Biochemist: Two chains are in play. The target is a haloacid dehalogenase from Paenibacillaceae, possibly only one domain of it, and its sequence is: MYKAVFLDFYGTLVHDDDVFIEEICKNILTSTSIQTTTKDIGRYWWDSFSKTFYSSYGDNFKTQREIELCSLEDTIAFYKSYENPKVLSEILYDYWKYPQLFEDTNIFLGSISTPKIILSNIDRNDIQSAINHNGLSFENVITSEDVKSYKPRPEMFQKALAEYNLKPIEVLHVGDSLTSDVAGAQNAGIKVAWINRKNKELPQNYSPDYIVNSLNELIPLLRN
The binder is a 64-residue miniprotein, and its starting sequence is: MDYDYYRYYAGDDDPPGSGNFDVFKQFLDIDEDDEVIVYFLADDLFAVEDKNGNRVYTYRTWPR

Predicted structure:
């Protein structure tokens, strides 16, 4: 029924970088004189990241690497850590370039004939490396860097619809983020499948069109 | 439940959690003159409470 499927990448087709976020926070914890926890460090960093991220569009657009580095610099400075932010950031950048597939990704991609378009909040060179590394192929890849905007803002969804002459009702978006993917797609009029990789409870304020725990559950919706 | 919370006006510049208000505007009617409470909760939950006590939640994710 759908003419195309829009796919998030990190956290949906490949594992996210949460393990490496925690590793960086542990390094900051061992290098600070401030009494704290990895959870507090992670929250501070997330908050710094988020403030830049949500204002990062149009003339103010910053790439994921720019936002990541400046928010990590802020965090290291706040905790008076002796860590080098550029060195720690390479842990994340290496993972962004060489991420690990979920076990169901290849089966899913091979089981559907529907055109597949990646919509990802990532820098172009990083996801191109990730696609090449994992031997994947897609109809197209659209990144936040390409549109100078991040999901949940509409620009990425609107570009994908316009470039492929698609009406919102003709598309299913698949993603693991309640904000970027579920809210973002629905605000653009696009049906969304929330892939709940981590078995989290759905907050009442979200109403995705589909809820799945694996990509294989989507195959019946997308096969002809 | 261990949590931190912050009480401020939605239009205040740069308070903790303020960058996420655009996402929450579809669920809450928040004007910049409104007092809001932001919660950093266990299990990566994040919530905004409006002046009427209506509260909405999401998970603190790294948006990639």
């Amino acid at each position: 029924m759908y003419k195309a499927v829009f796919l998030d990448f990190y956290g949906t087709l490949v594992h996210d970088d949460d393990v490496f976020i925690e590793e960086i926070c542990k390094n900051i914890l061992t290098s600070t004189s401030i009494q704290t926890t990895t959870k507090d460090i992670g929250r501070y960093w997330w908050d710094s990241f988020s403030k830049t991220f949500y204002s990062s569009y149009g003339d103010n657009f910053k790439t994921q690497r720019e936002i990541e580095l400046c928010s990590l610099e802020d965090t290291i400075a706040f905790y008076k850590s002796y860590e080098n932010p550029k060195v720690l950031s390479e842990i994340l950048y290496d993972y962004w370039k060489y991420p690990q597939l979920f076990e169901d990704t290849n089966i899913f991609l091979g089981s559907i004939s529907t055109p597949k378009i990646i919509l990802s909040n990532i820098d172009r060179n990083d996801i191109q490396s990730a696609i090449n590394h994992n031997g994947l192929s897609f109809e197209n890849v659209i990144t936040s860097e390409d549109v100078k905007s991040y999901k949940p803002r509409p620009e990425m969804f609107q570009k994908a619809l316009a470039e492929y002459n698609l009406k919102p009702i003709e598309v299913l978006h698949v993603g693991d983020s309640l904000t970027s993917d579920v809210a973002g797609a629905q605000n653009a009029g696009i049906k969304v499948a929330w892939i709940n990789r981590k078995n989290k409870e759905l907050p009442q304020n979200y109403s995705p069109d589909y809820i799945v725990n694996s990509l294989n559950e989507l195959i019946p919706l997308l096969r002809n | 439940m261990d949590y931190d919370y912050y009480r401020y006006y939605a239009g205040d510049d740069d308070p903790p959690g303020s960058g996420n208000f655009d996402v929450f505007k579809q669920f809450l009617d928040i004007d910049e003159d409104d007092e809001v409470i932001v919660y950093f909760l266990a299990d990566d939950l994040f919530a905004v409470e409006d002046k009427n006590g209506n509260r909405v939640y999401t998970y603190r994710t790294w948006p990639r």
What does the site look like?

Structural biologist: It mixes greasy and charged surface. The target's helices offer aromatic residues, W45, W46, F49, F53 and Y54, with R43 and K51 close by. Its loops add D17, K200, P203, N205 and Y206. The starting binder lays F40, F46, R60 and W62 on W46, sets D4 against R43 and D14 against K51, and pairs its R64 with D17. The structures are computed, and each effect on binding comes from a computational interface score, not an experiment.

Biochemist: Round one is R60->M, in a binder loop. Can it be regarded as beneficial for engagement of the target?

Structural biologist: Yes, it is predicted to be beneficial, and M60 joins the current lead. R60 lies on the target's W46; M60 still does, and also reaches R43. A plausible reason is that a flexible, uncharged side chain suits the tryptophan and avoids placing a positive charge near R43. Elsewhere the picture is mixed: the backbone hydrogen bonds from D14 and P15 to the target's K51 disappear, while G19 gains one to D47.

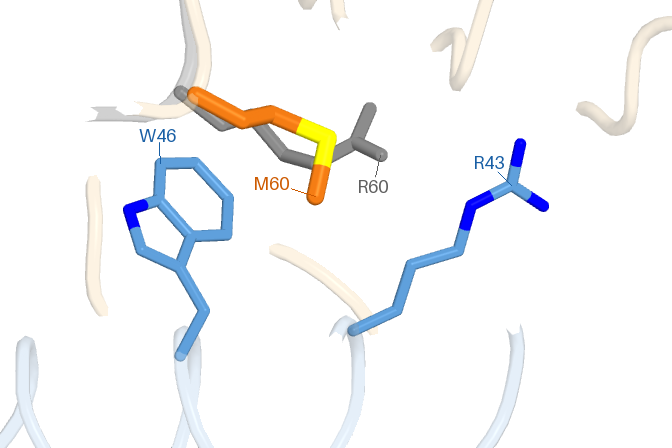
Close-up of R60->M, with the old side chain in gray, the new one in orange and the target's R43 and W46 in blue. Throughout, dashed lines are the polar contacts of just the one model drawn; the description keeps to bonds found in a majority of the models.

Biochemist: Next is L41->R, on the binder's second strand. Is it an upgrade over the current lead for binding?

Structural biologist: No, the model calls it a large downgrade, so L41 stays. L41 has only slight contact with the target's R43. R41 forms a salt bridge with the target's E201, and the binder's N20 picks up contact with Y54, yet the predicted binding falls steeply. The listed contacts don't explain that. The lesson is that a new salt bridge doesn't guarantee a better interface.

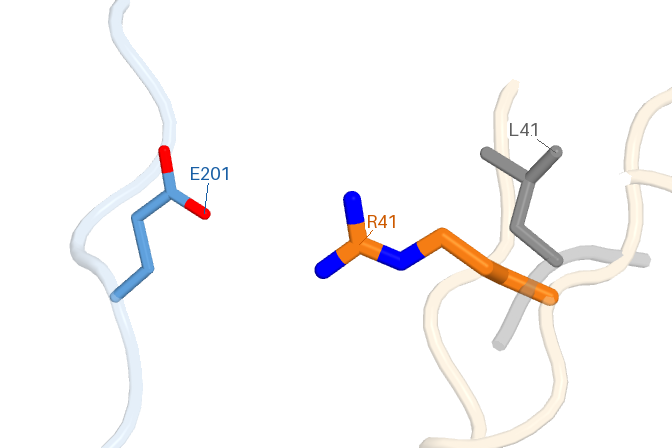
Close-up of L41->R, with the target's E201.

Biochemist: Round three pairs Y57->A on the fourth strand with P63->K in the loop near the C-terminus. Does Y57->A/P63->K reduce how well the binder holds onto the target?

Structural biologist: Yes, the predicted hold is much reduced, and the current lead is unchanged. Y57 rests against the target's P203, and its backbone hydrogen-bonds to N205. P63 sits against F49 and F53, with a backbone hydrogen bond to Q64. With both mutations, the model no longer places the binder with confidence, so there are no new contacts to trust. Removing a large aromatic side chain and putting a charge beside two phenylalanines could each hurt, but the pair can't be split.

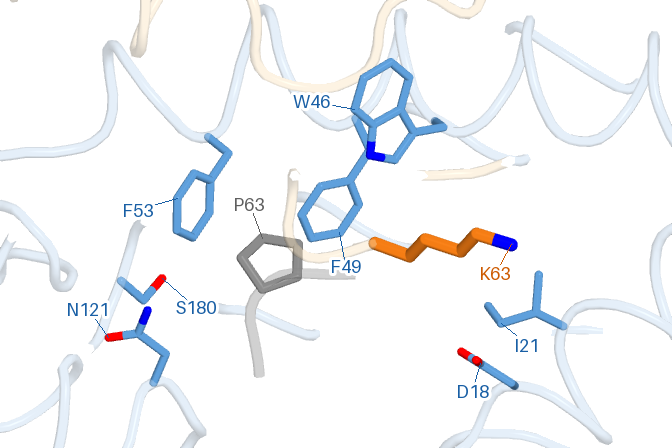
Close-up of P63->K, with the variant laid onto the earlier design's pose, and the target's D18, I21, W46, F49, F53, N121 and S180.

Biochemist: Now V56->A on the fourth strand, together with T61->E in the loop after it. Would V56->A/T61->E damage the interface?

Structural biologist: No, binding is predicted to benefit, and both mutations enter the current lead. The smaller A56 still touches the target's N205, as V56 does. T61 offers just a backbone hydrogen bond to W46. E61 keeps that, and its side chain adds hydrogen bonds to S177, T179 and the backbone of L178. A longer, polar acid seems well suited to that hydrogen-bonding stretch, though the gain belongs to the pair. Some contacts go, including G19's backbone bond to D47, while the backbone bonds from D14 and P15 to K51 return.

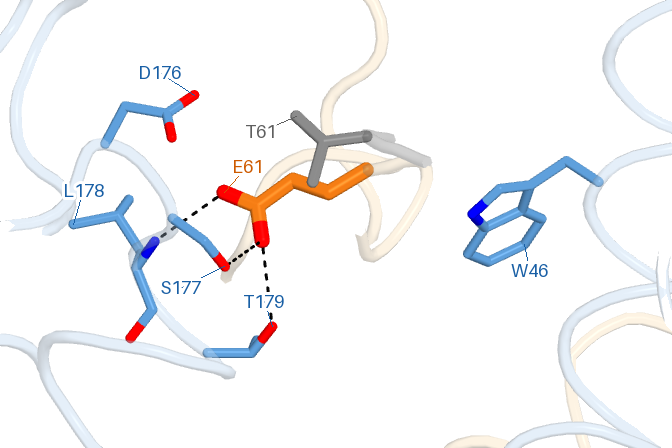
Close-up of T61->E, with the target's W46, D176, S177, L178 and T179.

Biochemist: F40->L, on the second strand, comes next. Is it beneficial for engagement of the target?

Structural biologist: No, it is predicted to be strongly detrimental, so F40 remains. F40 packs against the target's R43 and W46. L40 loses W46 and only grazes R43, and the binder's D4 no longer packs on R43 either. The likely reason is the lost aromatic ring: leucine is greasy too, but smaller and not flat.

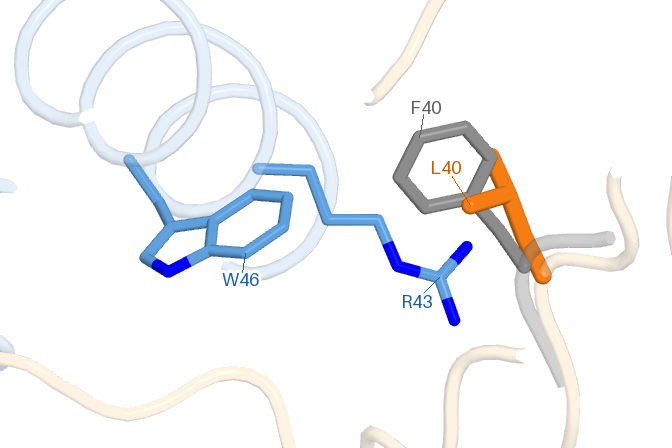
Close-up of F40->L, with the target's R43 and W46.

Biochemist: Round six is S18->E, at the start of the binder's helix. Is this an upgrade over the current lead?

Structural biologist: No, it's a predicted downgrade, and S18 is kept. S18 makes only marginal contact with the target's D47 and K51. E18 lies against K51, and N20 gains a hydrogen bond to Y54. An acid next to a lysine looks sensible on paper, but no salt bridge forms in the model. One possible cost is the new negative charge near D47; the contacts alone don't settle it.

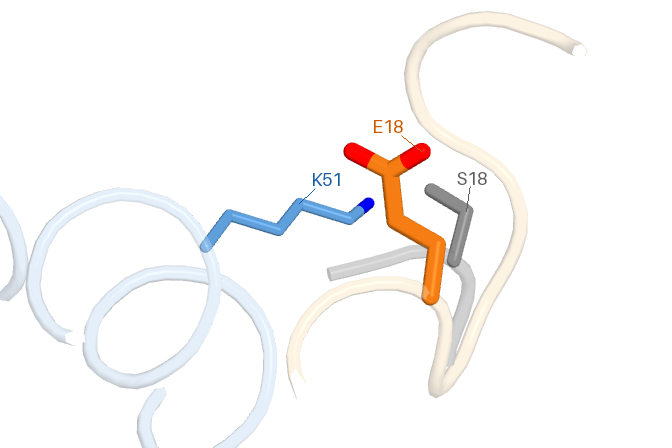
Close-up of S18->E, with the target's K51.

Biochemist: F46->L is on the third strand. Does it reduce how well the binder holds onto the target?

Structural biologist: Yes, the modelled hold is reduced, and F46 stays in the current lead. Both F46 and L46 pack on the target's W46, so the contact partner is the same. What changes is the side chain's character, and an aromatic ring probably covers a tryptophan better than leucine's smaller branched chain.

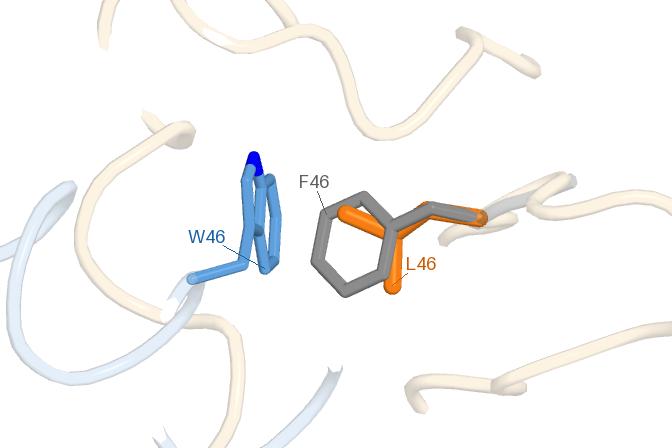
Close-up of F46->L, with the target's W46.

Biochemist: And F27->L, on the helix, facing another part of the target. Does that damage the interface?

Structural biologist: Yes, binding is expected to suffer badly, so the current lead keeps F27. F27 packs on the target's N205 and Y206. L27 holds on to N205 but loses Y206, which fits the loss of a broad ring facing a tyrosine. The backbone bond from P15 to K51 also goes, as does D4's packing on R43. N20 gains a hydrogen bond to Y54, but that doesn't make up the difference.

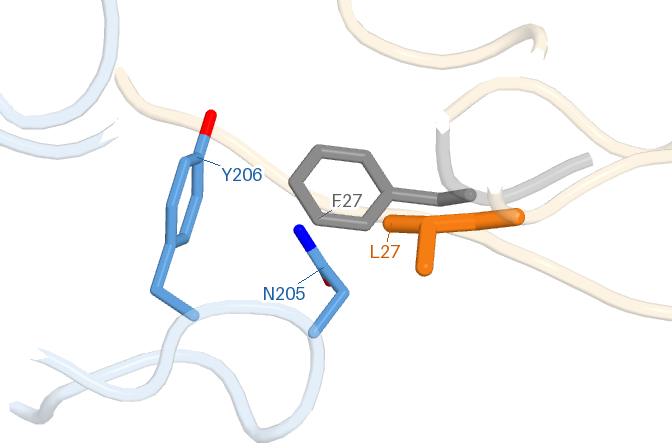
Close-up of F27->L, with the target's N205 and Y206.

Biochemist: What about N20->M, also on the helix? Can it be regarded as beneficial for engagement?

Structural biologist: Yes, it is predicted to be beneficial, and M20 joins the current lead. N20 and M20 both pack on the target's W46 and Y54. In the lead, N20's side chain makes no hydrogen bond to the target, so the swap gives none up. Methionine's longer, less polar side chain is probably a better match for two aromatic residues. The binder's D14 also comes to pack on K51.

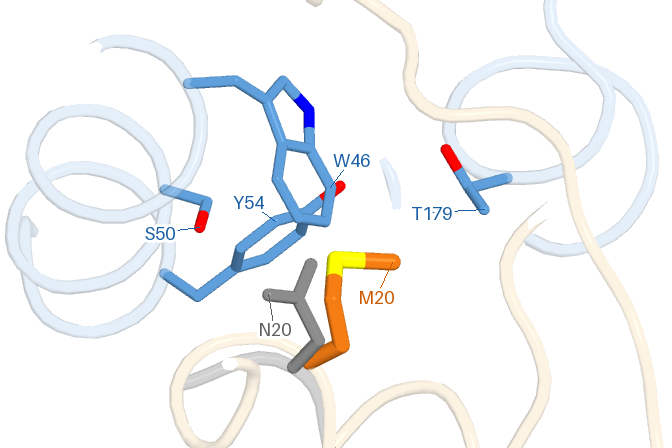
Close-up of N20->M, with the target's W46, S50, Y54 and T179.

Biochemist: Round ten returns to two earlier positions with A56->K/E61->K. Is it an upgrade over the current lead?

Structural biologist: No, it's a large downgrade by prediction, and A56 and E61 stay. A56 packs on the target's N205, while E61 hydrogen-bonds to S177, T179 and the backbone of L178. With two lysines the model finds no reliable placement for the binder. Reversing the charge at 61 and putting a long charged chain at 56 are both plausible causes, but the round doesn't separate them.

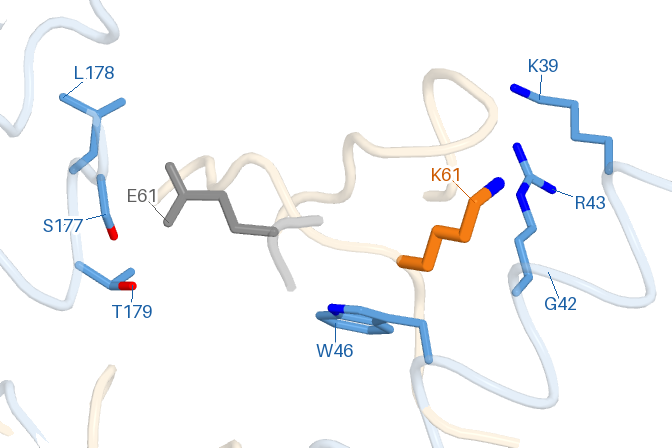
Close-up of E61->K, with the variant laid onto the earlier design's pose, and the target's K39, G42, R43, W46, S177, L178 and T179.

Biochemist: Next, P15->M/R64->K: one mutation in the loop before the helix, one at the C-terminus. Does the pair reduce the hold on the target?

Structural biologist: Yes, the predicted hold is reduced, so neither mutation is carried forward. M15 keeps P15's backbone hydrogen bond to the target's K51, but the neighboring D14 loses its salt bridge and packing there. K64 keeps the salt bridge with D17 and the packing on W96, but not R64's hydrogen bond to Q64. Lysine keeps the charge but has fewer hydrogen-bonding groups than arginine, which may be part of the cost.

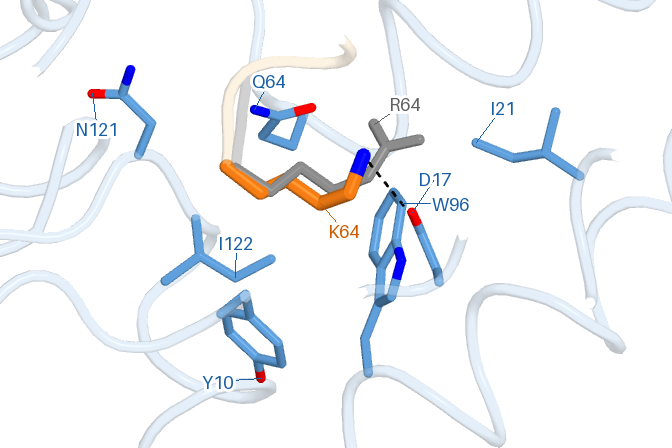
Close-up of R64->K, with the target's Y10, D17, I21, Q64, W96, N121 and I122.

Biochemist: Then R64->E, on its own. Would that damage the interface?

Structural biologist: Yes, binding is predicted to suffer heavily, and R64 stays. R64 pairs with the target's D17, hydrogen-bonds to Q64 and packs on W96. E64 would bring a negative charge toward an aspartate, and the model loses confidence in where the binder sits. Repulsion in place of attraction is the natural inference.

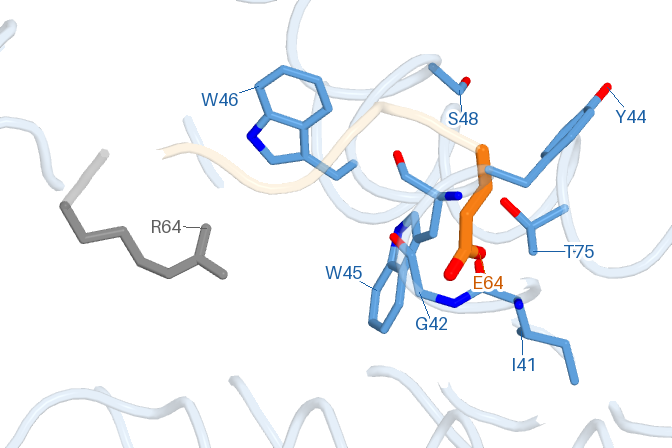
Close-up of R64->E, with the variant laid onto the earlier design's pose, and the target's I41, G42, Y44, W45, W46, S48 and T75.

Biochemist: Round thirteen is A56->T/Y59->M, both on the fourth strand. Is it beneficial for engagement of the target?

Structural biologist: No, it is predicted to be strongly detrimental; the current lead stands. T56 swaps packing on the target's N205 for a hydrogen bond to it. Y59 packs on L178, K200 and P203, and its side chain hydrogen-bonds to the backbone of E201. M59 keeps L178 and K200 and finds W194, but loses P203 and that hydrogen bond. Methionine has no hydroxyl to replace it, a likely part of the loss, though T56 may contribute.

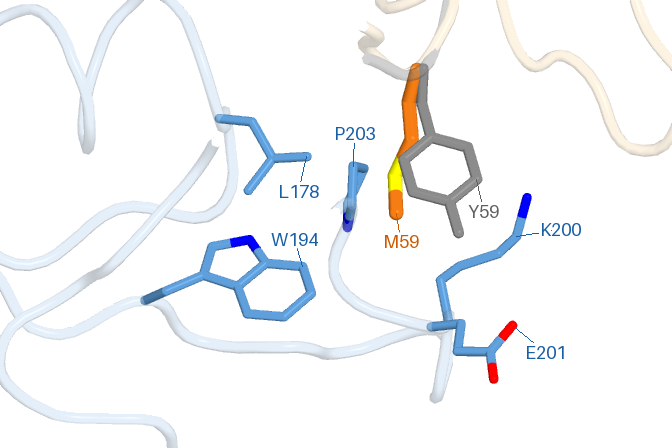
Close-up of Y59->M, with the target's L178, W194, K200, E201 and P203.

Biochemist: P16->N sits in the loop leading into the helix. Is it an upgrade over the current lead?

Structural biologist: No, it's a large predicted downgrade, and P16 is retained. P16 itself has little contact with the target's D47 and K51, and N16 has little with K51. The change shows up next door: D14 loses its salt bridge, packing and backbone hydrogen bond to K51. Y8 gains a hydrogen bond to D47 and V23 packs on P152, without rescuing the prediction. Proline is rigid, so it may help hold the loop in shape.

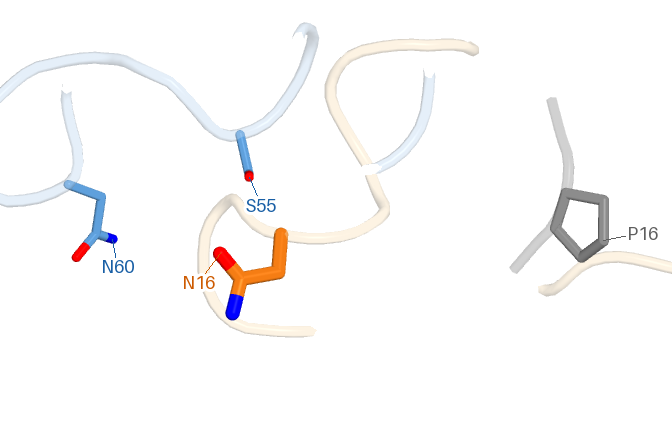
Close-up of P16->N, with the old binder laid onto the new pose, and the target's S55 and N60.

Biochemist: And G19->N, in the first turns of the helix. Does it reduce how well the binder holds on?

Structural biologist: Yes, the hold is predicted to drop sharply, so G19 stays. G19 makes only light contact with the target's S50, K51 and Y54. N19 packs on S50 and K51 and hydrogen-bonds to S50, but P15 loses its backbone bond to K51 and F40 no longer packs on W46. The added bulk may be what disturbs those neighbors.

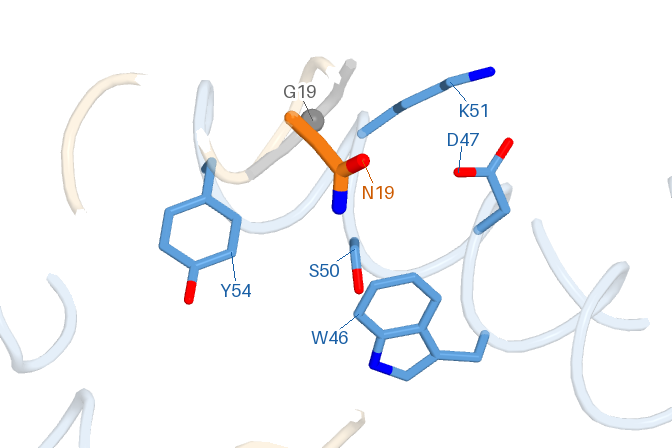
Close-up of G19->N, with the target's W46, D47, S50, K51 and Y54.

Biochemist: The next pair is V23->T on the helix with R64->G at the C-terminus. Does V23->T/R64->G damage the interface?

Structural biologist: Yes, binding is predicted to suffer greatly, and the current lead is unchanged. V23 packs on the target's Y54 and T179; T23 keeps only T179. G64 has no side chain, so the salt bridge with D17, the hydrogen bond to Q64 and the packing on W96 all go. That loss probably matters, but the more polar T23 could share the blame.

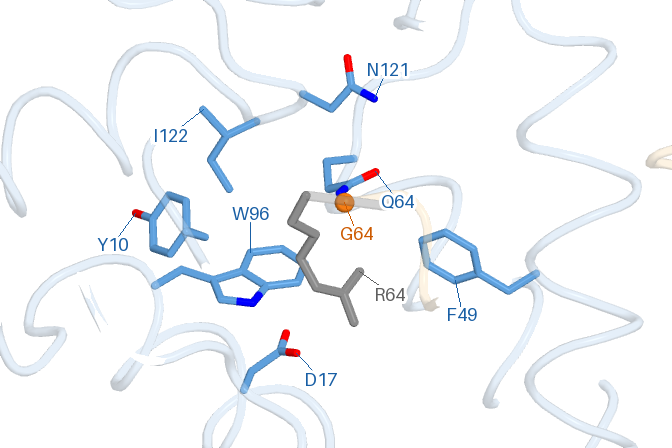
Close-up of R64->G, with the target's Y10, D17, F49, Q64, W96, N121 and I122.

Biochemist: That was the last round. Where does the design end up?

Structural biologist: The overall best is the lead from N20->M, which carries N20->M, V56->A, R60->M and T61->E. It is predicted to bind far better than the start, though whether it really binds is unknown. Its sequence is: MDYDYYRYYAGDDDPPGSGMFDVFKQFLDIDEDDEVIVYFLADDLFAVEDKNGNRAYTYMEWPR

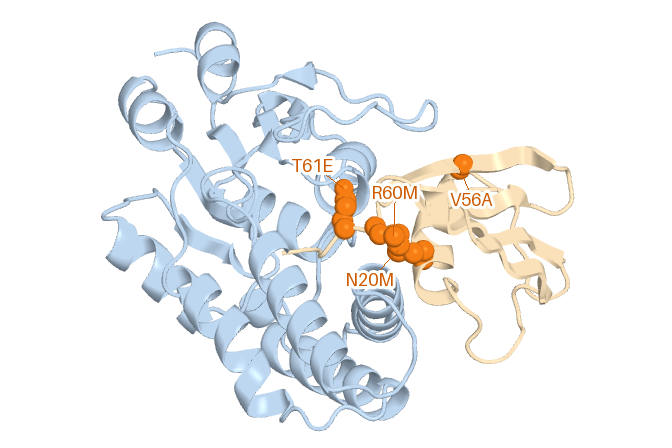
The whole final complex, with the target in pale blue, the binder in pale orange and the side chains that differ from the start as orange spheres.

Biochemist: So what does this target want from a binder?

Structural biologist: Around the target's W46, the predictions favor flat or flexible greasy side chains: phenylalanine at 40 and 46, methionine at 20 and 60. F27 plays a similar part against N205 and Y206. Leucine is predicted to be worse at 27, 40 and 46, so greasiness alone isn't enough.

Position 64 wants arginine, facing D17, Q64 and W96. Glutamate there fails alone; lysine and glycine fail too, but each alongside another mutation. At 61, glutamate suits the stretch from S177 to T179 and lysine appears not to, while 56 seems to favor a small alanine. Both readings rest on paired mutations. So does the case for keeping Y57, Y59 and P63.

The loop and helix start, P16, S18 and G19, are best left alone, even though they touch the target lightly. D14 and W62 make substantial contacts, but neither is mutated here, so their importance is only inferred. Above all, avoid judging a mutation by the contacts it adds: R41, E18 and N19 all gain some, and all are predicted to weaken binding.